Researcher: A loop histidine sits at one end of this site on a GNAT family protein from Bacillales, hydrogen-bonded to a tyrosine of a 65-residue minibinder.

The target is: MNNDLILGIESDEKELVGWIFLKDIDHGHGRASIGILLSSESRGHGYGRMAMKQMIDLGFKQLRLNKIYLTTRGINEQAIALYEKIGFIIEGKLRNHAYVDGKYVDTYFMGILASEWNK

The starting binder is: SRNITMVGYYVRPTKDENGEDVYLVLAIQFINGEPRAQTRELPGELSEEEARKRAQAFLEEVKAQ

Computed backbone of the complex, before any changes:
Amino acid sequence: MNNDLILGIESDEKELVGWIFLKDIDHGHGRASIGILLSSESRGHGYGRMAMKQMIDLGFKQLRLNKIYLTTRGINEQAIALYEKIGFIIEGKLRNHAYVDGKYVDTYFMGILASEWNK
Amino acid sequence: SRNITMVGYYVRPTKDENGEDVYLVLAIQFINGEPRAQTRELPGELSEEEARKRAQAFLEEVKAQ
């Protein structure tokens, strides 16, 4: 059974700028993975931050989850900084978990708890 | 200042108040950062494919309001 929530993200001009999703929604354990995909033209405009905050708020308040988590590559320094600013905490590092552009890179596991979330 | 709208649906198999199998469908819109969710129950006898088709149609109804 697929427990995913997928929302399209539109700009003020009604242009599709990307998608945001909660995956592996587990109502028994109160957790889900979050992910976001923006078109290259749409990056750098704050859409990612806005969509992430809204989806996290939905996940905690409407879906009554306890934890939302994600993984990202360690070379994605801007993404990690954004996630920390939103309130995610690094919970683990999977050393040399991916092979990217001719080198092995780490994968970070990050999470945020409902008790840590404020509007 | 930029804004976004987020739109989609969520389908969850569950039980109604009588213990009968149903799908709970949420049609979700974020307008100016404010969530709007409308719900509909679908018969549990539907296949997942049929439930998703009806959930998409429900979302289109909600969007047209």

How do they meet?

Modeller: All structures and binding changes here are computed, and none is confirmed by measurement. The binder's first strand pairs with a target strand through backbone hydrogen bonds to target Gly8 and Glu10. Binder Ile4, Met6, Ile28 and Phe30 cover a largely hydrophobic surface formed by target strands and a helix.

Researcher: Say we put Y10E into the binder. Gain, loss, or no real change?

Modeller: A predicted loss. Binder Tyr10, on the first strand, contacts target Asp4, Leu5, Ile25 and Leu63 and hydrogen-bonds to that histidine, His27. With glutamate, the binder cannot be placed reliably. A carboxylate probably suits neither the hydrophobic residues nor the aspartate.

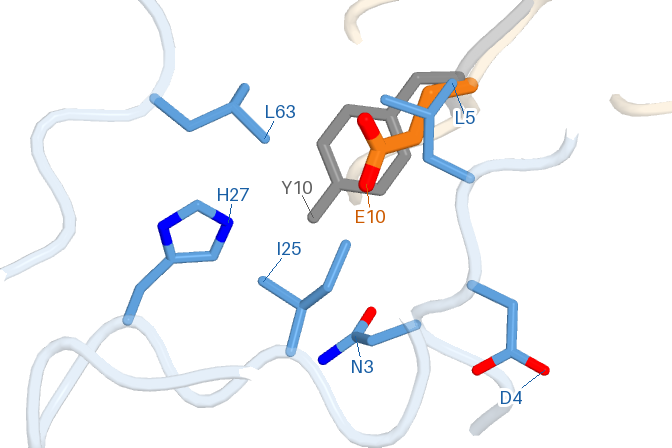
Y10E laid onto the earlier pose, with the old side chain gray, the new one orange, and target residues including Asp4, Leu5 and His27 blue. Throughout, dashed lines are the polar contacts of just the one model drawn; a bond that most other predictions lack is treated as absent in the text.

Researcher: What is the expected effect of R2N/G8E?

Modeller: It is expected to diminish binding greatly. Binder Arg2, in a loop, lies against target His45 and hydrogen-bonds to target Tyr47, while binder Gly8 grazes target Ile6 and Leu7. The variant has no dependable pose, and either mutation could be responsible.

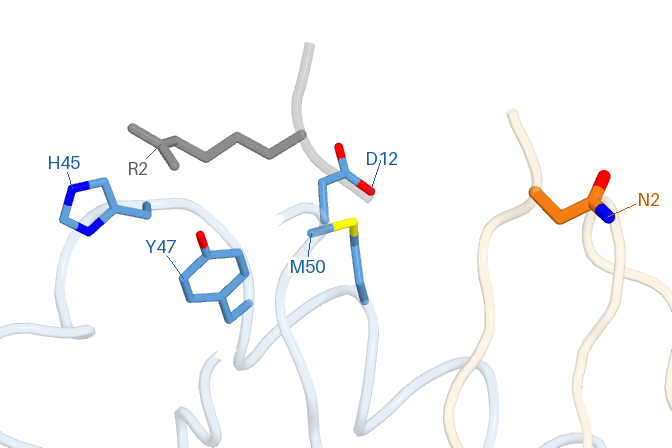
R2N laid onto the earlier pose, beside target Asp12, His45, Tyr47 and Met50.

Researcher: Does A37L leave affinity intact?

Modeller: Predicted affinity actually rises sharply, and this variant becomes the baseline. Binder Ala37, on the third strand, has no stable target contact, whereas leucine reaches Leu58 and Gln62 on the target helix. The longer side chain probably buries surface that alanine leaves exposed.

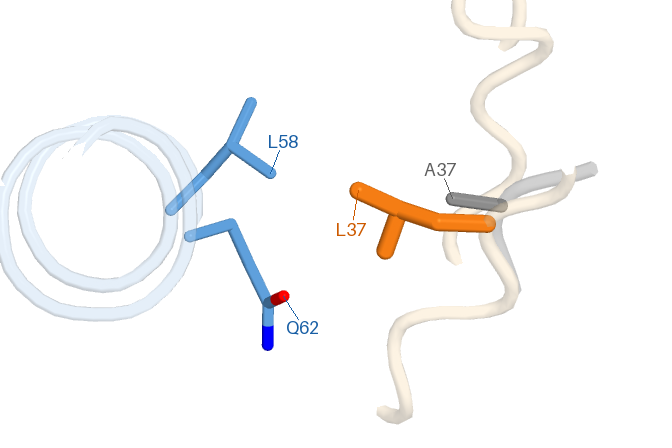
A37L with target Leu58 and Gln62.

Researcher: Suppose we add P13S/F30H. Gain, loss, or neither?

Modeller: A loss, as modelled. Binder Phe30, on the second strand, contacts target Leu7, Gln54 and Leu58, and histidine keeps only Leu58. Binder Ser13 skims target Met1, and contacts shift around binder Met6 and Leu37. A polar ring may fit this greasy patch poorly, though neither mutation is tested alone.

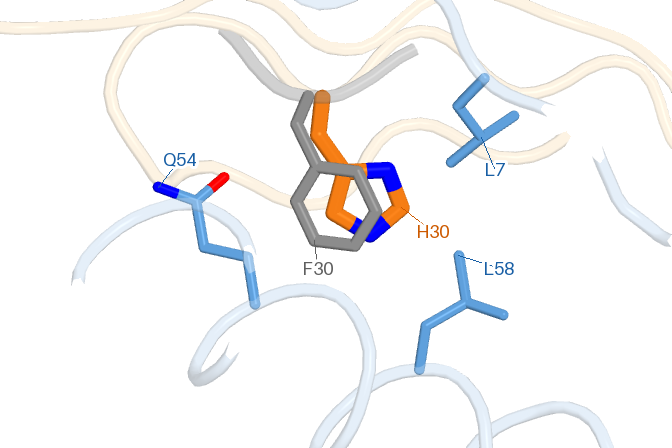
F30H with target Leu7, Gln54 and Leu58.

Researcher: In short, what should Y10F do to binding?

Modeller: It is expected to weaken it severely. The ring still meets target Asn3, Asp4, Leu5 and Ile25, but loses Leu63 and His27, hydrogen bond included. Binder Arg12 also leaves that histidine. Since only a hydroxyl is removed, its bond likely anchors this end of the interface.

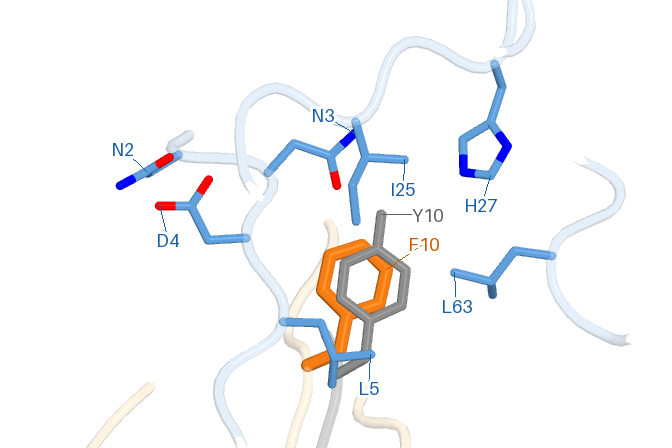
Y10F among target residues including Leu5, Ile25, His27 and Leu63.

Researcher: Is affinity preserved with L26W?

Modeller: Yes, predicted affinity is about the same. On the second strand, binder Leu26 only brushes target Leu63, while tryptophan rests against both Gln62 and Leu63. Binder Met6 loses target Gln54, which may offset the added contact. The baseline keeps leucine.

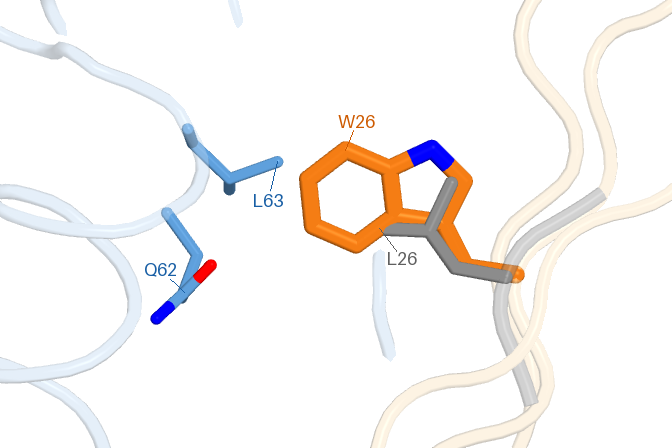
L26W with target Gln62 and Leu63.

Researcher: Say we introduce R12I/L37F. Which way does binding go?

Modeller: Toward a large predicted loss. Binder Phe37 meets target Leu58 and Gln62 as leucine does. Binder Ile12, however, lacks arginine's contact with target His27, and binder Tyr10 loses target His27 and Leu63. Disruption around the histidine is a plausible cause, despite new contacts with target Met1 and Met55, but the mutations cannot be separated.

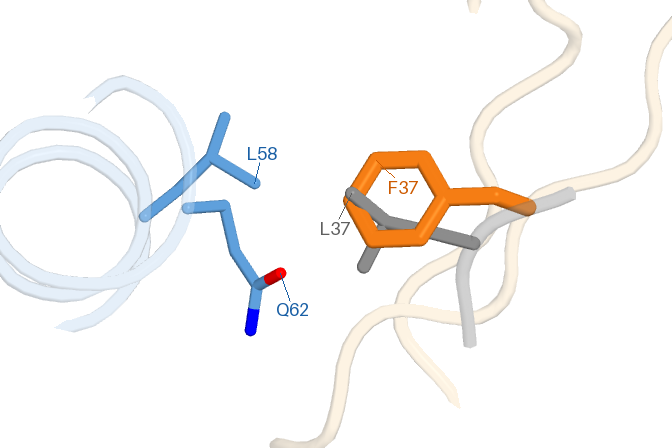
L37F with target Leu58 and Gln62.

Researcher: What effect should I expect from N3F?

Modeller: Essentially none is predicted, so the baseline stands. Binder Asn3, in a loop, hydrogen-bonds to target Asp12 through the backbone. Phenylalanine also makes a backbone bond there, which may explain the tolerance.

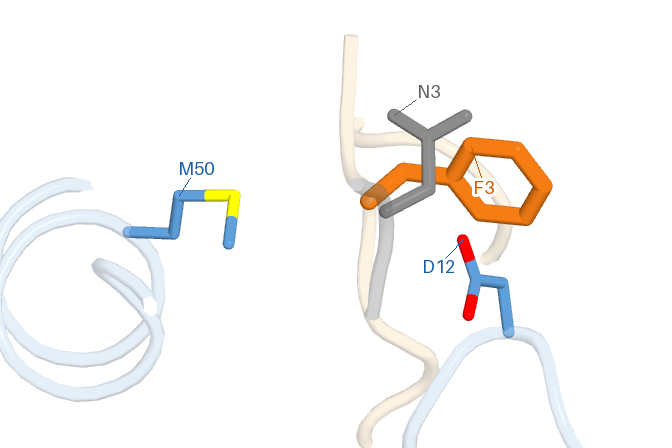
N3F with target Asp12 and Met50.

Researcher: Does P35L/E48D leave affinity where it is?

Modeller: No, computed affinity increases, and both mutations join the baseline. Binder Pro35 has no lasting target contact, but leucine at this third-strand position reaches target Leu58 and Gln62, while binder Leu37 gives up Leu58. On the binder helix, Asp48 grazes target Met1 just as glutamate does. The contacts point to Leu35, though no variant isolates it.

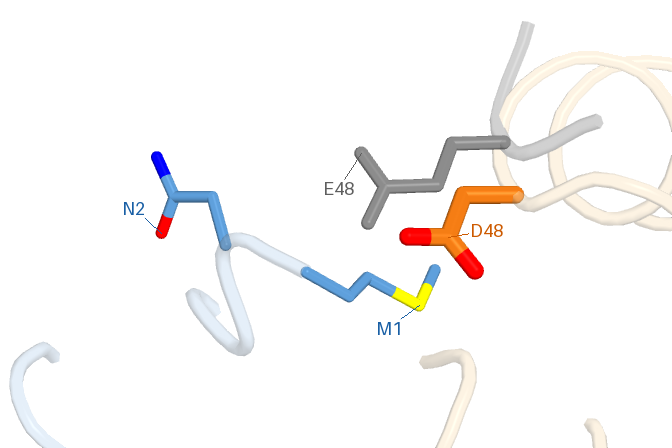
E48D with target Met1 and Asn2.

Researcher: With M6A/G8F, is it gain, loss, or little change?

Modeller: A heavy predicted loss. Binder Met6 nestles among target Leu7, Ile9, Ile20, Ala51 and Gln54, and the variant has no trustworthy placement. Alanine could leave a cavity, while phenylalanine replacing binder Gly8 could crowd the target strand. Either might suffice.

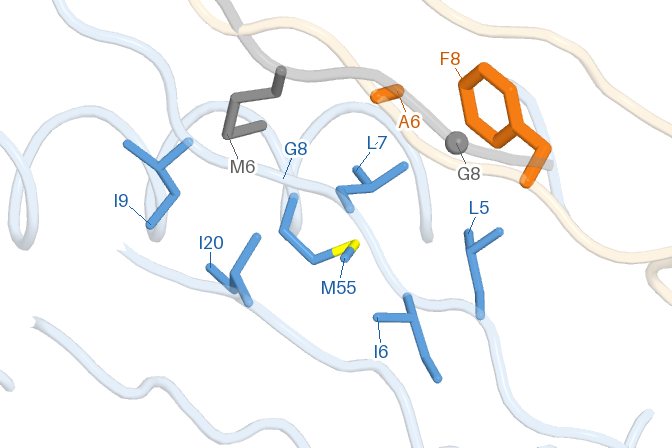
M6A/G8F with target residues including Ile6, Leu7, Ile9 and Ile20.

Researcher: What is the expected effect of I4L/Y9R?

Modeller: It is expected to diminish binding. Binder Leu4 keeps isoleucine's partners, target Ile9, Tyr47, Met50 and Ala51. Binder Tyr9 lightly touches target Leu5, Ile6 and Leu7, and arginine only Ile6. The bond between the backbones of binder Asn3 and target Asp12 also goes. The first strand may sit less well, but the contacts do not identify which mutation matters.

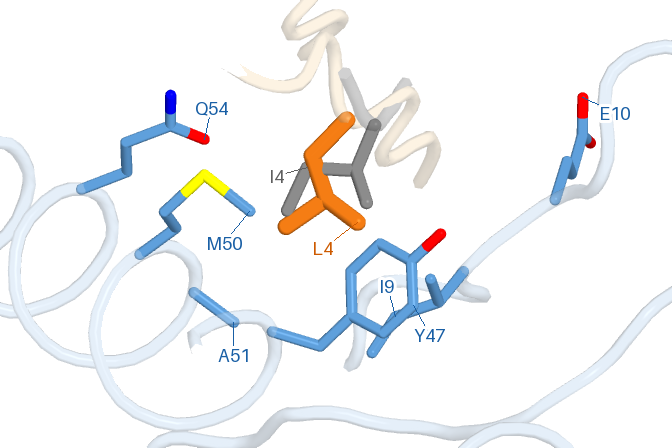
I4L with target residues including Ile9, Tyr47, Met50 and Ala51.

Researcher: Does affinity hold with N3I/G8V?

Modeller: No, modelled affinity drops steeply. In the baseline, binder Asn3 bonds to target Asp12 and binder Gly8 lies beside target Ile6 and Leu7. The variant finds no reliable pose. Since binder position 3 accepts phenylalanine, suspicion falls on the valine.

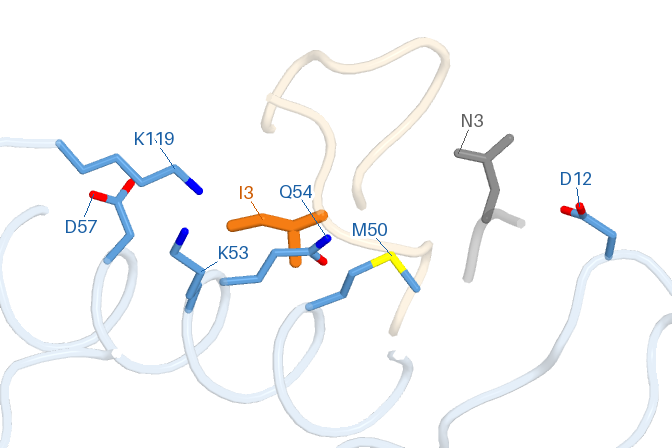
N3I laid onto the earlier pose, with target residues including Asp12, Met50 and Gln54.

Researcher: Say we make V7S. Gain, loss, or no real change?

Modeller: No real change is predicted, and the baseline keeps valine. Binder residue 7 pairs with target Gly8 through the backbone, and serine preserves that hydrogen bond.

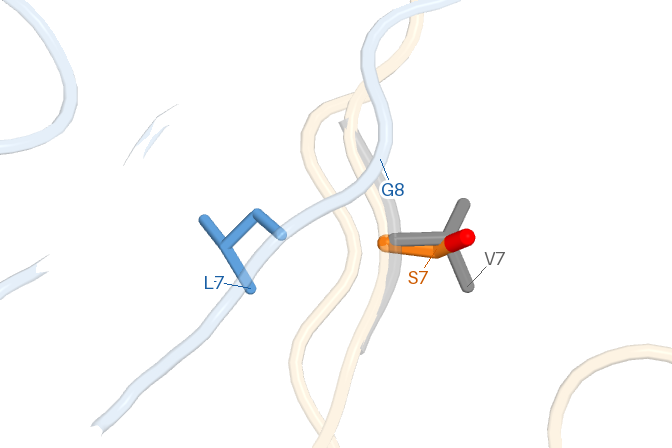
V7S with target Leu7 and Gly8.

Researcher: What should G8V do by itself?

Modeller: It is expected to diminish binding drastically. Binder Gly8 makes only glancing contact with target Ile6 and Leu7, yet valine alone leaves no convincing complex. The paired strands probably allow no room for a side chain, which would also fit the variants carrying glutamate or phenylalanine here.

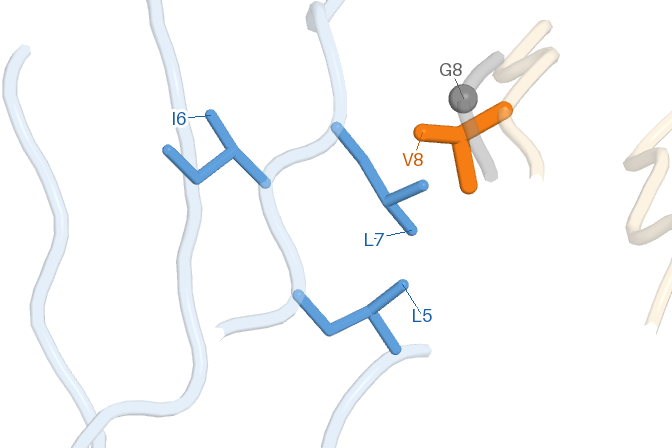
G8V with target Leu5, Ile6 and Leu7.

Researcher: Does V7A leave affinity intact?

Modeller: Yes, in the prediction, and the baseline is unchanged. Alanine retains the backbone bond to target Gly8, although binder Tyr10 loses target Asp4. Taken with serine, this suggests that binder position 7 contributes mainly its backbone.

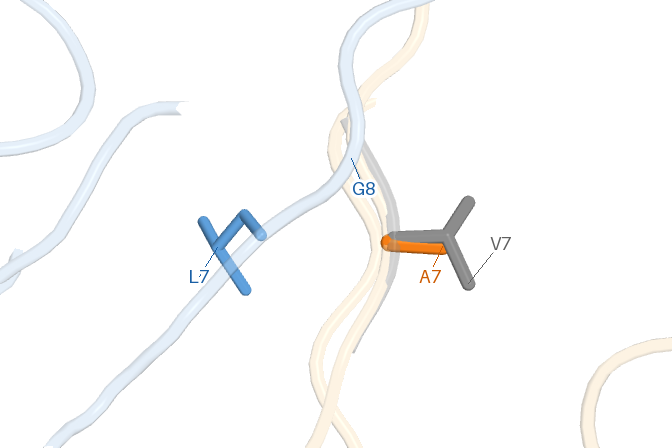
V7A with target Leu7 and Gly8.

Researcher: Suppose we introduce T5N/N32K. Gain, loss, or neither?

Modeller: Neither, as computed, so the pair is not kept. Binder Asn5 holds threonine's backbone bond to target Glu10, and binder loop residue 32 has no persistent target contact in either form. Binder Asn3 loses its bonding to target Asp12 at no evident cost.

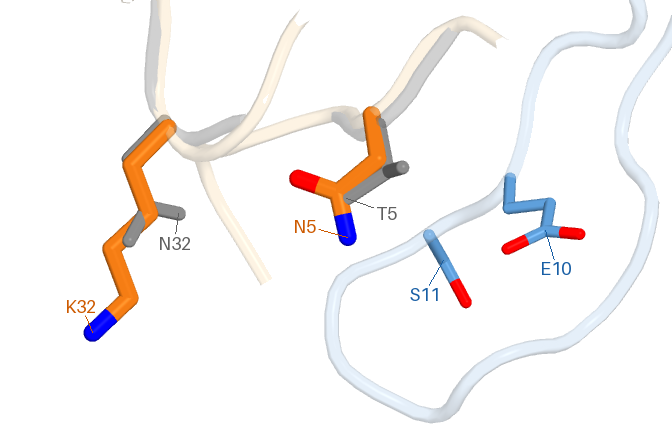
T5N/N32K with target Glu10 and Ser11.

Researcher: What is the expected effect of T5K/R52E?

Modeller: It is expected to have no real effect, and the baseline stays. Binder Lys5 keeps the backbone bond to target Glu10. On the binder helix, Glu52 gains contact with target Met1, and Asp48 bonds to that residue's backbone. Binder Tyr10 trades packing against target Asn3 for a hydrogen bond. These additions may count for little because chain ends are often mobile.

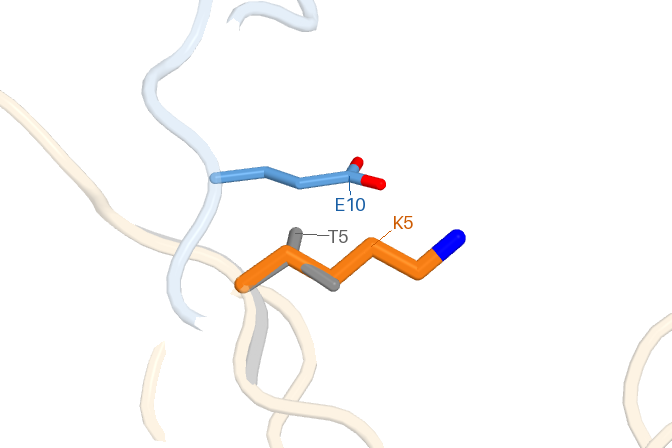
T5K with target Glu10.

Researcher: Which design is best overall?

Modeller: The one carrying P35L/A37L/E48D, which is predicted to bind far better than the start and has a confidently modelled interface.

Its sequence is: SRNITMVGYYVRPTKDENGEDVYLVLAIQFINGELRLQTRELPGELSDEEARKRAQAFLEEVKAQ

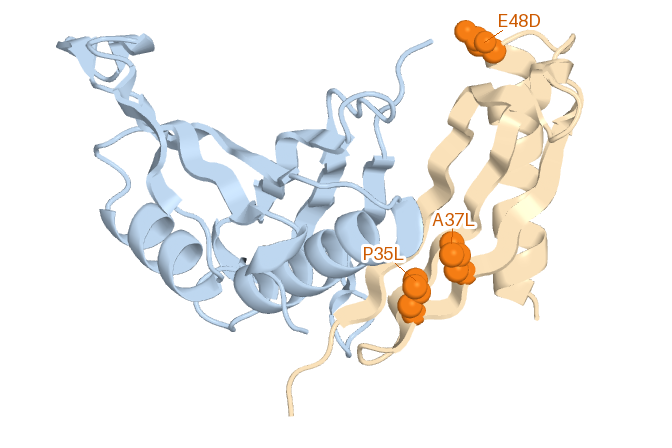
The whole final complex, target pale blue and binder pale orange, with the P35L/A37L/E48D side chains as orange spheres.

Researcher: What does this target want from a binder?

Modeller: The predictions favor a paired strand with hydrophobic cover alongside. Binder positions 5 and 7 supply backbone bonds and accept the substitutions tried, while position 8 needs glycine. Binder Tyr10 needs its hydroxyl, apparently for target His27, which binder Arg12 also contacts.

Binder Ile4, Met6, Ile28 and Phe30 form the hydrophobic face, though none is tested alone. The predictions favor extending that face toward target Leu58 and Gln62 with leucine at binder position 37, and probably at 35. Extra contact with target Met1 brings no clear benefit.

They argue against adding a side chain at binder position 8 or replacing Tyr10 and, less certainly, against shrinking Met6, making Phe30 polar, or giving up Arg12.